# Antibody mutations against a Cupriavidus DUF2622 protein

The target is a DUF2622 domain-containing protein from Cupriavidus.

Target sequence: MQYLARITIHNGTYLEYEALHQRMHAIGFVRVIRAANGVRYSLPDATYVGERFEAVAAVQQLVANQAKQAAPMRGTPQVFVCDYNLAAWSGLPVAK

Starting antibody Fv, with heavy (HC) and light (LC) chains each numbered sequentially: VH: EVKLEESGGGLVQPGGSMKLSCAASGFTFSEYTMDWVRQSPEKGLEWVAEIGSKNLDYAIHYAESVKGRFTVSRDDSKSSVYLQMNSLRAEDTGIYYCSGRQYQYWGQGTLVTVSA VL: QVVLTQSPGIMSASPGEKVTITCSASSSVLFVYWFQQKPGTSPKLWIYSTSNLISGVPARFRGSGSGTSYSLTISRMEAEDAATYYCQQDDDLPITFGGGTKLEIK

Predicted starting complex, target first:
């Protein structure tokens, strides 16, 4: 299934968010989304899409664990995960 | 039918080099992260390397024991993943599997023997 | 790195016996995955996210646990269940496997 994840690390540093991006990549999540014509767009800050075969509750727990490990000195991160079929957007830059 | 088929294993001396290949069919290869996992009697199953899908910008991770010596790569047009192994050591001996779709797909493995 | 320690290393069970294989983690993990491997074949994913059976796995298999303590249970041993079982974690890099439990039929 396709999932969207949005994460906030309260008072997170640049390095902590970079660690988060690397951890999310390791579990199949990226900060770009592909349009139907194949063009890739950069998602907003700390917003990811990916594919996992587990159900949404398990994927949310997995993502929350990555966020906590990326910034263990911070409080509990905000982690939202949903599955999706269709996405639409505006104002996103083309990814390099 | 999903099929993964490793090749390129054999006997090599310590310090030598070898390149493994894994040919995939029966699924959309470019959509999945691919992993190399090795197995030996001494260490059991050991994750070696992974290379992400096109959508993950081909992100690469290595086990610490192989970092700097092994290079994973893929060619989506050939539905293939590769493992270049340099500076081989006796502890690199084992059966090398390619695996995909979060370890749901496995090849039959190719034997690598590093011996003087 | 998370070290997974399986116990026992080898065991035998008669048909119909209950079998329990354990997997202990050196630090807390979110999920454990189980693989079955028969001689001369590659591993097969058997149980994912601690407790979910892969399609086609017999209902006599059960996975359970949390934190540092996980187990695979077979409610009634069948001859076809003789294999080596491996636990795995993949929620912290590097991905690691347990040392395996060889389950034999008496």
């Amino acid at each position: 299934m396709q999932y969207l994840a949005r994460i906030t690390i309260h008072n997170g540093t640049y390095l902590e968010y970079e660690a988060l991006h690397q951890r999310m990549h390791a579990i199949g999540f990226v900060r770009v989304i592909r349009a139907a014509n194949g063009v890739r767009y950069s998602l907003p800050d700390a917003t990811y899409v990916g594919e996992r075969f587990e159900a949404v509750a398990a994927v949310q727990q997995l993502v929350a664990n990555q966020a906590k490990q990326a910034a263990p000195m911070r409080g509990t991160p905000q982690v939202f995960v949903c599955d999706y079929n269709l996405a639409a957007w505006s104002g996103l830059p083309v990814a390099k | 039918e999903v099929k993964l088929e490793e090749s390129g294993g054999g006997l090599v001396q310590p310090g030598g080099s070898m390149k493994l290949s894994c040919a995939a069919s029966g699924f959309t290869f470019s959509e999945y992260t691919m992993d190399w996992v090795r197995q030996s009697p001494e260490k059991g199953l050991e994750w070696v390397a992974e290379i992400g899908s096109k959508n993950l910008d081909y992100a690469i991770h290595y086990a610490e024991s192989v970092k700097g010596r092994f290079t994973v790569s893929r060619d989506d047009s050939k539905s293939s993943v590769y493992l270049q192994m340099n500076s081989l050591r006796a502890e690199d001996t084992g059966i090398y599997y390619c695996s995909g779709r979060q370890y749901q797909y496995w090849g039959q493995g190719t034997l690598v023997t590093v011996s003087a | 790195q998370v070290v997974l320690t399986q116990s026992p290393g080898i065991m035998s069970a008669s048909p119909g016996e209950k079998v329990t294989i354990t997997c202990s983690a050196s630090s807390s993990v979110l999920f454990v995955y189980w693989f079955q491997q028969k001689p001369g074949t590659s591993p097969k994913l058997w149980i994912y996210s601690t407790s979910n059976l892969i399609s086609g796995v017999p209902a006599r298999f059960r996975g359970s646990g949390s934190g540092t303590s996980y187990s695979l249970t077979i409610s009634r041993m069948e001859a076809e269940d003789a294999a080596t079982y491996y636990c795995q974690q993949d929620d912290d890099l590097p991905i690691t496997f347990g040392g395996g439990t060889k389950l034999e039929i008496k």

Every structure and binding effect described here comes from computational prediction, not from laboratory measurement.

## LC L30->T and LC Y48->W

Problem: Are LC L30->T and Y48->W together expected to increase affinity for the target?

Solution: Yes, an increase is expected, and this mutant becomes the parent, the design on which further mutations are made. In CDR-L1, T30 keeps leucine's contacts with target helix residues Q61 and L62 and adds a hydrogen bond to N65. In the framework, W48 still rests against target F53, and its larger ring also reaches E54. Either mutation could account for the gain.

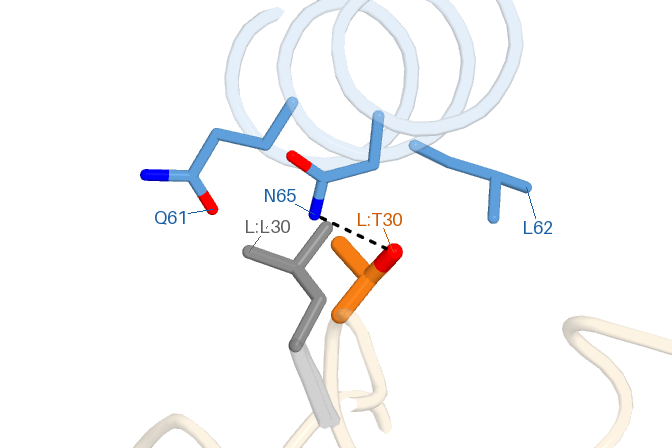
LC L30->T, with the old side chain gray, the new one orange, and target Q61, L62 and N65 blue. In every panel, a dashed line is a polar contact in that particular model; some don't hold up in repeat predictions, and the text doesn't count them.

## HC Q104->A and LC T30->L

Problem: If I introduce HC Q104->A and LC T30->L, does predicted binding go down?

Solution: Yes, it drops sharply, and no reliable complex emerges. Alanine shortens the CDR-H3 side chain that lies against target F53, while leucine lacks the hydroxyl that bonds to target N65. Both losses may matter.

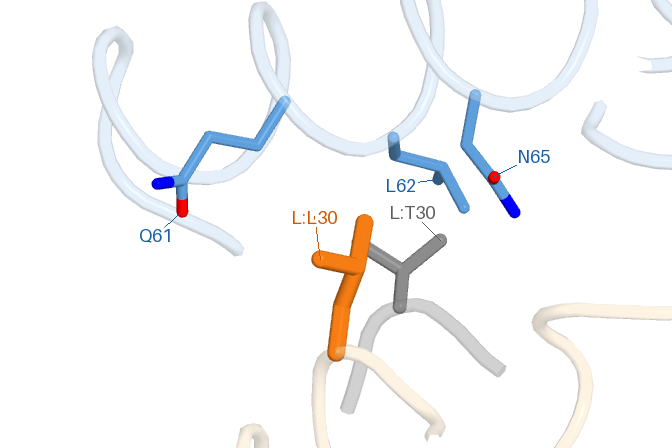
LC T30->L beside target Q61, L62 and N65.

## HC N55->V and LC T30->N

Problem: Is the mutant with HC N55->V and LC T30->N predicted to bind more weakly than the parent, or more strongly?

Solution: Much more weakly, most likely, and its placement on the target is uncertain. Valine's side chain cannot replace the hydrogen bond from CDR-H2 N55 to target R34. Asparagine at LC 30 is polar but may fit the helix less well than threonine. The two effects cannot be separated.

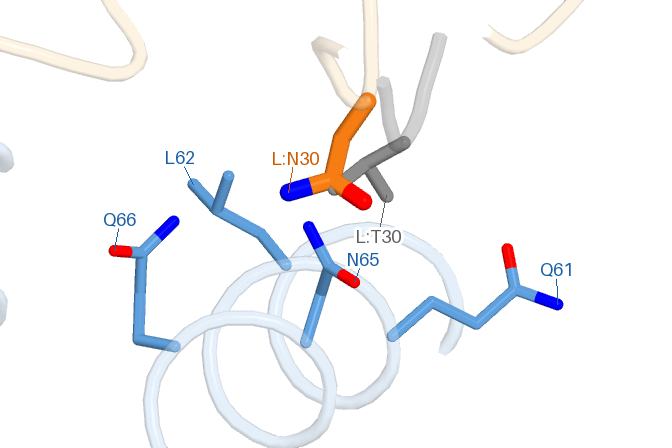
LC T30->N with target Q61, L62, N65 and Q66.

## HC Y32->S and LC F31->D

Problem: Would dropping the HC Y32->S, LC F31->D mutant from the panel mean missing a better predicted binder?

Solution: No, predicted binding declines steeply, leaving no dependable pose. In the parent, CDR-H1 Y32 only grazes target E51, whereas CDR-L1 F31 sits against target E54, A58 and L62. Putting aspartate beside a glutamate and two nonpolar residues is plausibly costly, though the serine may contribute.

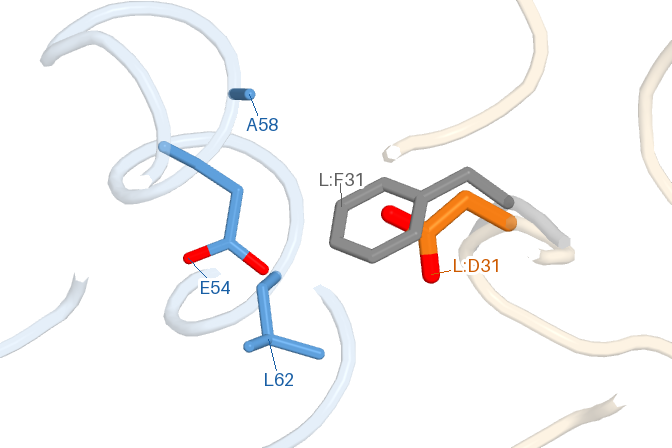
LC F31->D overlaid on the parent's pose, near target E54, A58 and L62.

## LC W48->Y and LC S49->L

Problem: Is the antibody predicted to bind better or worse after LC W48->Y and S49->L?

Solution: Much worse, apparently. Y48 keeps target F53 but loses E54. In CDR-L2, L49 presses against target E54 and A58, which serine only brushed. New hydrogen bonds also join HC N55 to target Q2 and HC H61 to target H25. These contacts do not explain the drop, although the bulkier leucine may shift the docking.

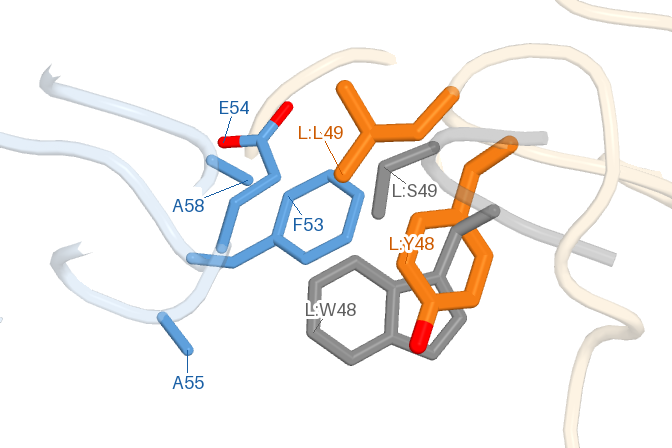
LC W48->Y and S49->L next to target F53, E54, A55 and A58.

## HC R101->D

Problem: What's the predicted binding verdict on HC R101->D?

Solution: Unfavorable: far weaker predicted binding, with no trustworthy pose. This CDR-H3 arginine makes only glancing contact with target F53, too little to explain the result. Reversing its charge might disturb the loop or repel the target's acidic E51 and E54.

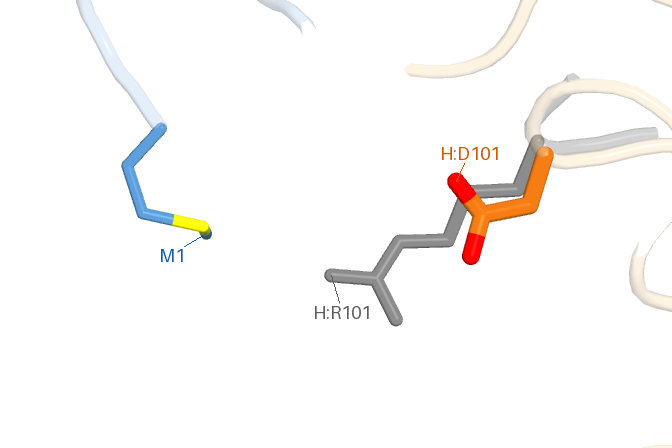
HC R101->D superimposed on the parent's pose, with target M1.

## LC D91->E

Problem: Is LC D91->E expected to increase affinity?

Solution: Yes, an increase is expected, and this mutant is the new parent. In CDR-L3, D91 bonds to target Q66 through its own backbone. Glutamate, one carbon longer, hydrogen-bonds to Q66 and also lies against target L62. LC F31 gains contact with target Q61, while LC D92 loses its salt bridge to target R23. A closer fit to the helix seems to outweigh that loss.

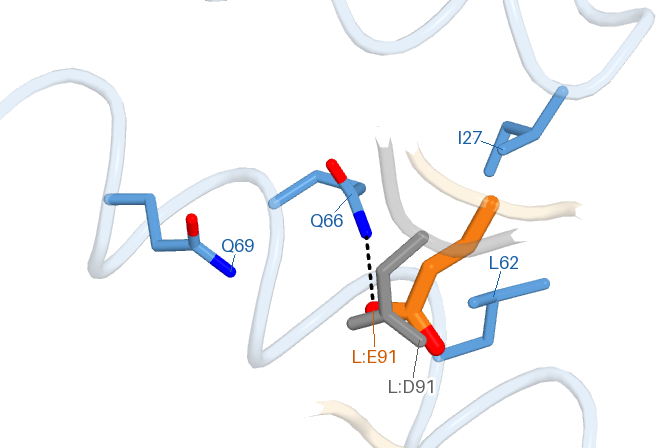
LC D91->E among target I27, L62, Q66 and Q69.

## HC G52->R

Problem: If I introduce HC G52->R, does modelled binding go down?

Solution: No, it holds steady, and the parent stays. This CDR-H2 glycine has no consistent target contact. Arginine leans on target H25 and hydrogen-bonds to it and to the backbone of H25 and A26. The cost of immobilizing and desolvating a long, charged side chain may cancel those gains.

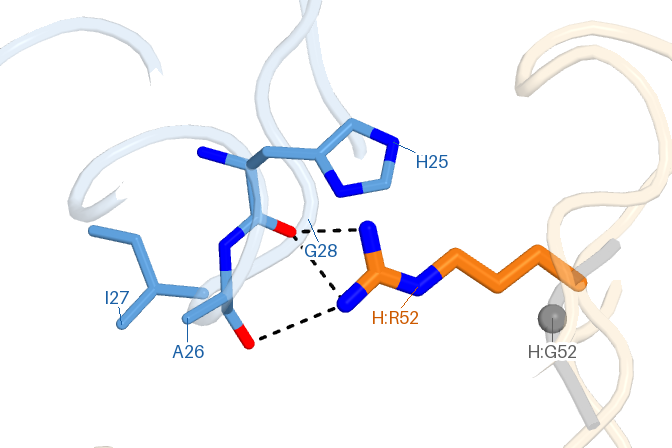
HC G52->R alongside target H25, A26, I27 and G28.

## LC F31->E and LC W48->Y

Problem: Is the mutant with LC F31->E and W48->Y expected to bind more weakly than the parent, or more strongly?

Solution: Far more weakly, most likely, with no well-defined complex. The mutations remove the phenyl ring from target A58 and Q61 and shrink the ring covering target F53 and E54. An acid at LC 31 is again suspect, but again it is not tested alone.

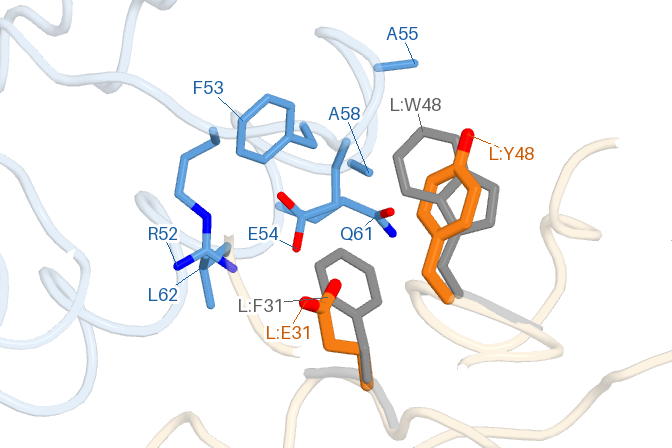
LC W48->Y and F31->E laid onto the parent's pose, near target F53, E54, A58 and Q61.

## LC F31->I

Problem: Would dropping LC F31->I from the panel mean missing a better predicted binder?

Solution: No, predicted binding declines. Isoleucine touches target E54 in place of A58 and Q61, and LC E91 loses its hydrogen bond to target Q66. Hydrophobicity alone appears insufficient, and the flat ring probably seats better on the helix.

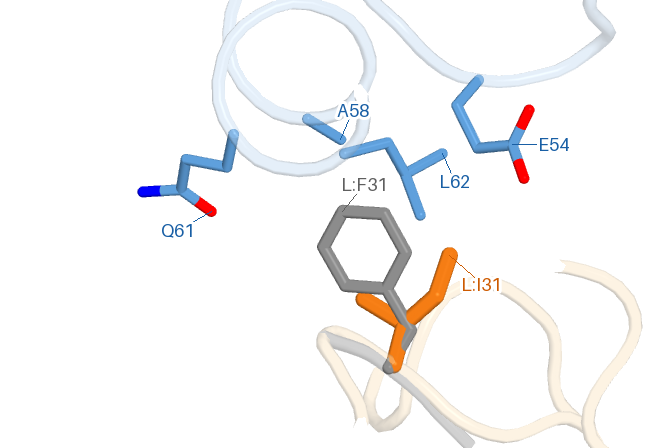
LC F31->I with target E54, A58, Q61 and L62.

## HC Q102->M

Problem: Is the antibody predicted to bind better or worse after HC Q102->M?

Solution: Worse, apparently. Methionine keeps this CDR-H3 position against target R52 and F53 but loses the hydrogen bonds to E54 and the F53 backbone. LC F31 also trades target Q61 for E54. Since the two side chains are similar in size, glutamine's amide is probably what this target loop needs.

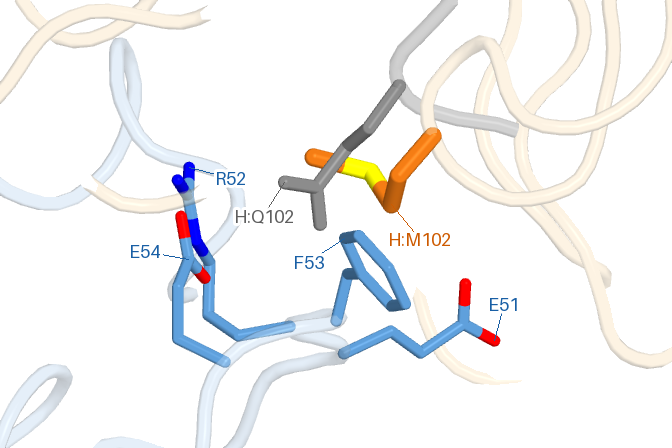
HC Q102->M beside target E51, R52, F53 and E54.

## HC D57->Y and LC L93->V

Problem: What's the computed binding verdict on HC D57->Y with LC L93->V?

Solution: Unfavorable: weaker computed binding. In CDR-H2, D57 only skims target R40 in this parent, while tyrosine hydrogen-bonds to R40 and rests against it and target V32. In CDR-L3, the shorter valine loses leucine's contact with target A26. That gap, or the lost negative charge near R40, may outweigh the new contacts.

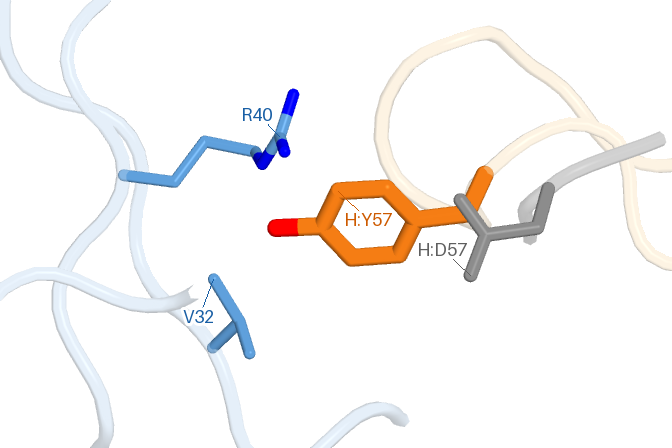
HC D57->Y next to target V32 and R40.

## LC F31->G

Problem: Is LC F31->G expected to increase affinity?

Solution: No, a large decrease is expected, and the antibody finds no convincing pose. Glycine leaves no side chain to cover target A58 and Q61 and may also loosen CDR-L1. This single mutation points to F31 as an anchor.

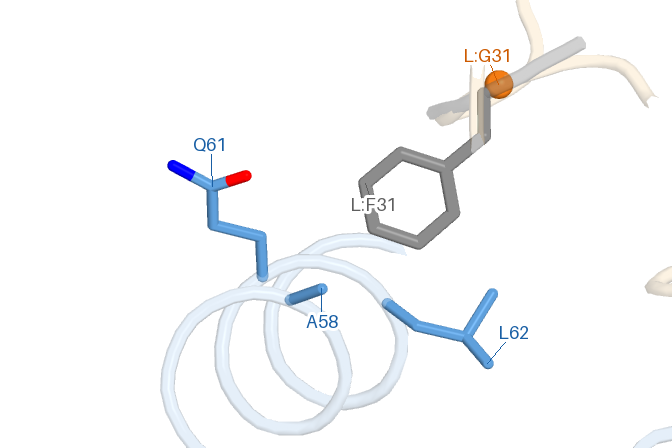
LC F31->G facing target A58, Q61 and L62.

## LC T30->L and LC F31->Y

Problem: If I introduce LC T30->L and F31->Y, does predicted binding go down?

Solution: Yes, it drops a long way, and the docking becomes unreliable. Leucine removes the hydroxyl that bonds to target N65, while tyrosine adds one to the ring lying on target A58 and Q61, where it may not fit. This pair cannot show whether tyrosine alone is tolerated.

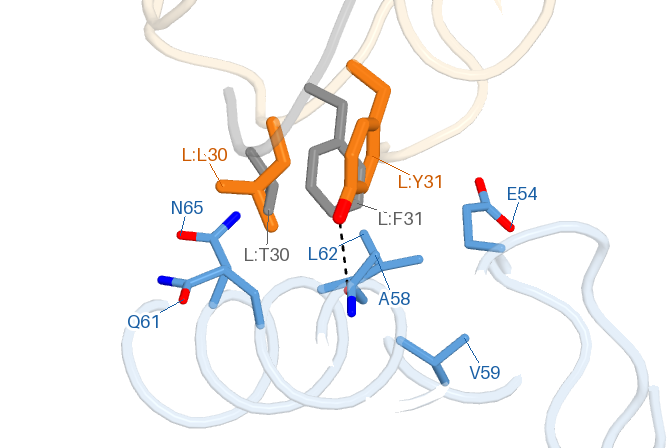
LC T30->L and F31->Y near target E54, A58, Q61, L62 and N65.

## HC K54->E

Problem: Is the HC K54->E mutant predicted to bind more weakly than the parent, or more strongly?

Solution: Probably neither. Predicted binding is roughly equal, so the parent stays. In CDR-H2, glutamate turns a like-charge pairing with target R34 into a salt bridge. Water may screen these charges enough that the swap matters little.

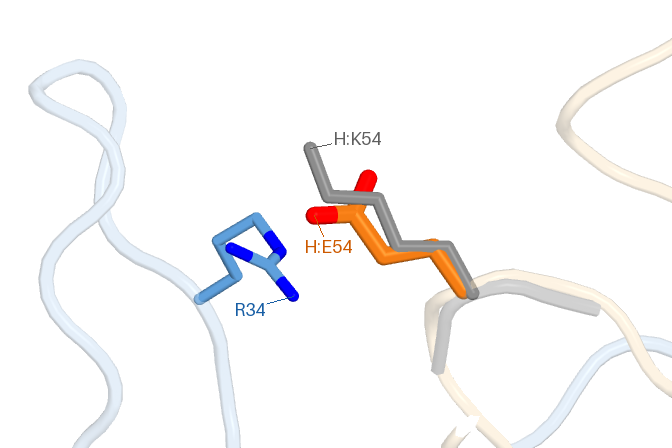
HC K54->E opposite target R34.

## LC W48->Y and LC D90->N

Problem: Would dropping the LC W48->Y, LC D90->N mutant from the panel mean missing a better predicted binder?

Solution: Yes, it is predicted to bind better and becomes the parent. Y48 keeps target F53 but gives up E54. In CDR-L3, neutral N90 only brushes target R52, where aspartate formed a salt bridge. These losses do not explain the gain, and neither mutation can be credited alone. Still, tyrosine at LC 48 seems acceptable, which shifts suspicion toward its partners in the earlier pairs, LC S49->L and F31->E.

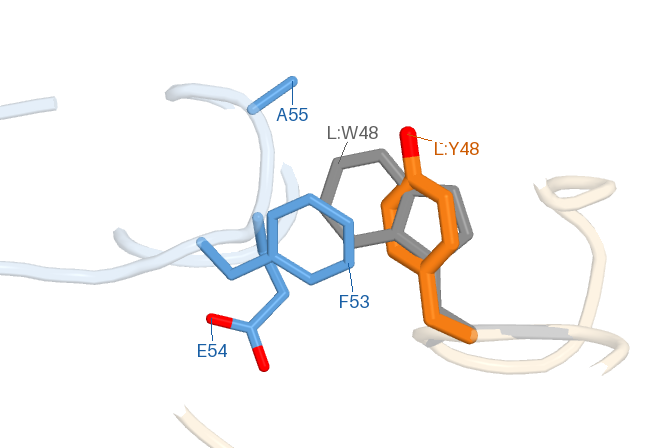
LC W48->Y beside target F53, E54 and A55.

## LC T30->S

Problem: Is the antibody predicted to bind better or worse after LC T30->S?

Solution: Neither, it should be similar, and threonine stays. Serine keeps the contact with target L62 and the hydrogen bond to N65, and a bond from its backbone replaces the packing against target Q61. Threonine's methyl group thus seems dispensable.

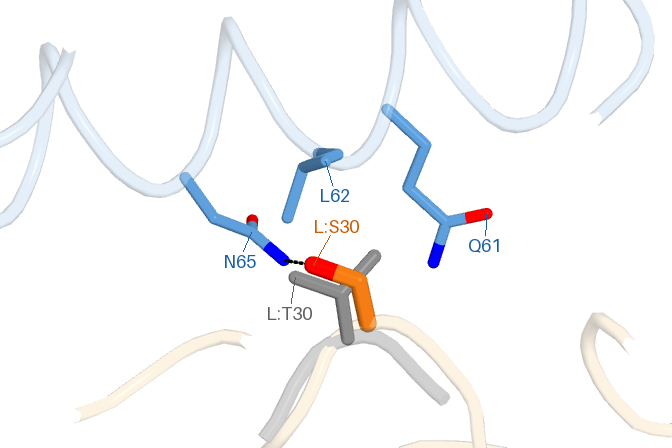
LC T30->S with target Q61, L62 and N65.

## What the predictions favor

The best design carries LC L30->T, D90->N and D91->E, with LC 48 back to tyrosine and HC unchanged. It is predicted to bind far better than the starting antibody, through a confidently modelled interface.

Final sequence: VH: EVKLEESGGGLVQPGGSMKLSCAASGFTFSEYTMDWVRQSPEKGLEWVAEIGSKNLDYAIHYAESVKGRFTVSRDDSKSSVYLQMNSLRAEDTGIYYCSGRQYQYWGQGTLVTVSA VL: QVVLTQSPGIMSASPGEKVTITCSASSSVTFVYWFQQKPGTSPKLWIYSTSNLISGVPARFRGSGSGTSYSLTISRMEAEDAATYYCQQNEDLPITFGGGTKLEIK

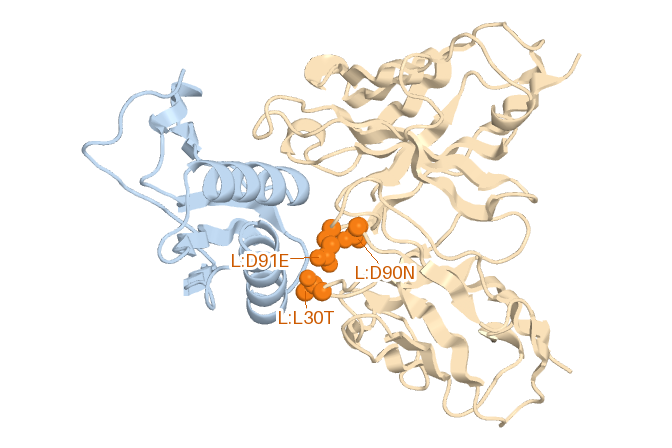
The whole final complex, with the target pale blue, the antibody pale orange and side chains that differ from the start as orange spheres.

Along the target helix containing A58 to Q66, the predictions favor phenylalanine at LC 31, a small hydroxyl side chain at LC 30 for target N65, and glutamate at LC 91 to reach target L62 and Q66.

At the target's F53 and E54 loop, they favor glutamine at HC 102 and an aromatic ring at LC 48. HC Q104, LC Y33 and LC I54 also contact this loop, and HC N55 and D57 engage target R34 and R40, though none of these is tested alone.

They argue against shrinking LC F31, removing the amide of HC Q102 or making HC R101 acidic. Acids at LC 31 and leucine at LC 49 also look risky, on the evidence of paired mutations only. New polar contacts at HC 52 and 54 bring no predicted gain, so an added hydrogen bond or salt bridge is not enough reason to keep a mutation.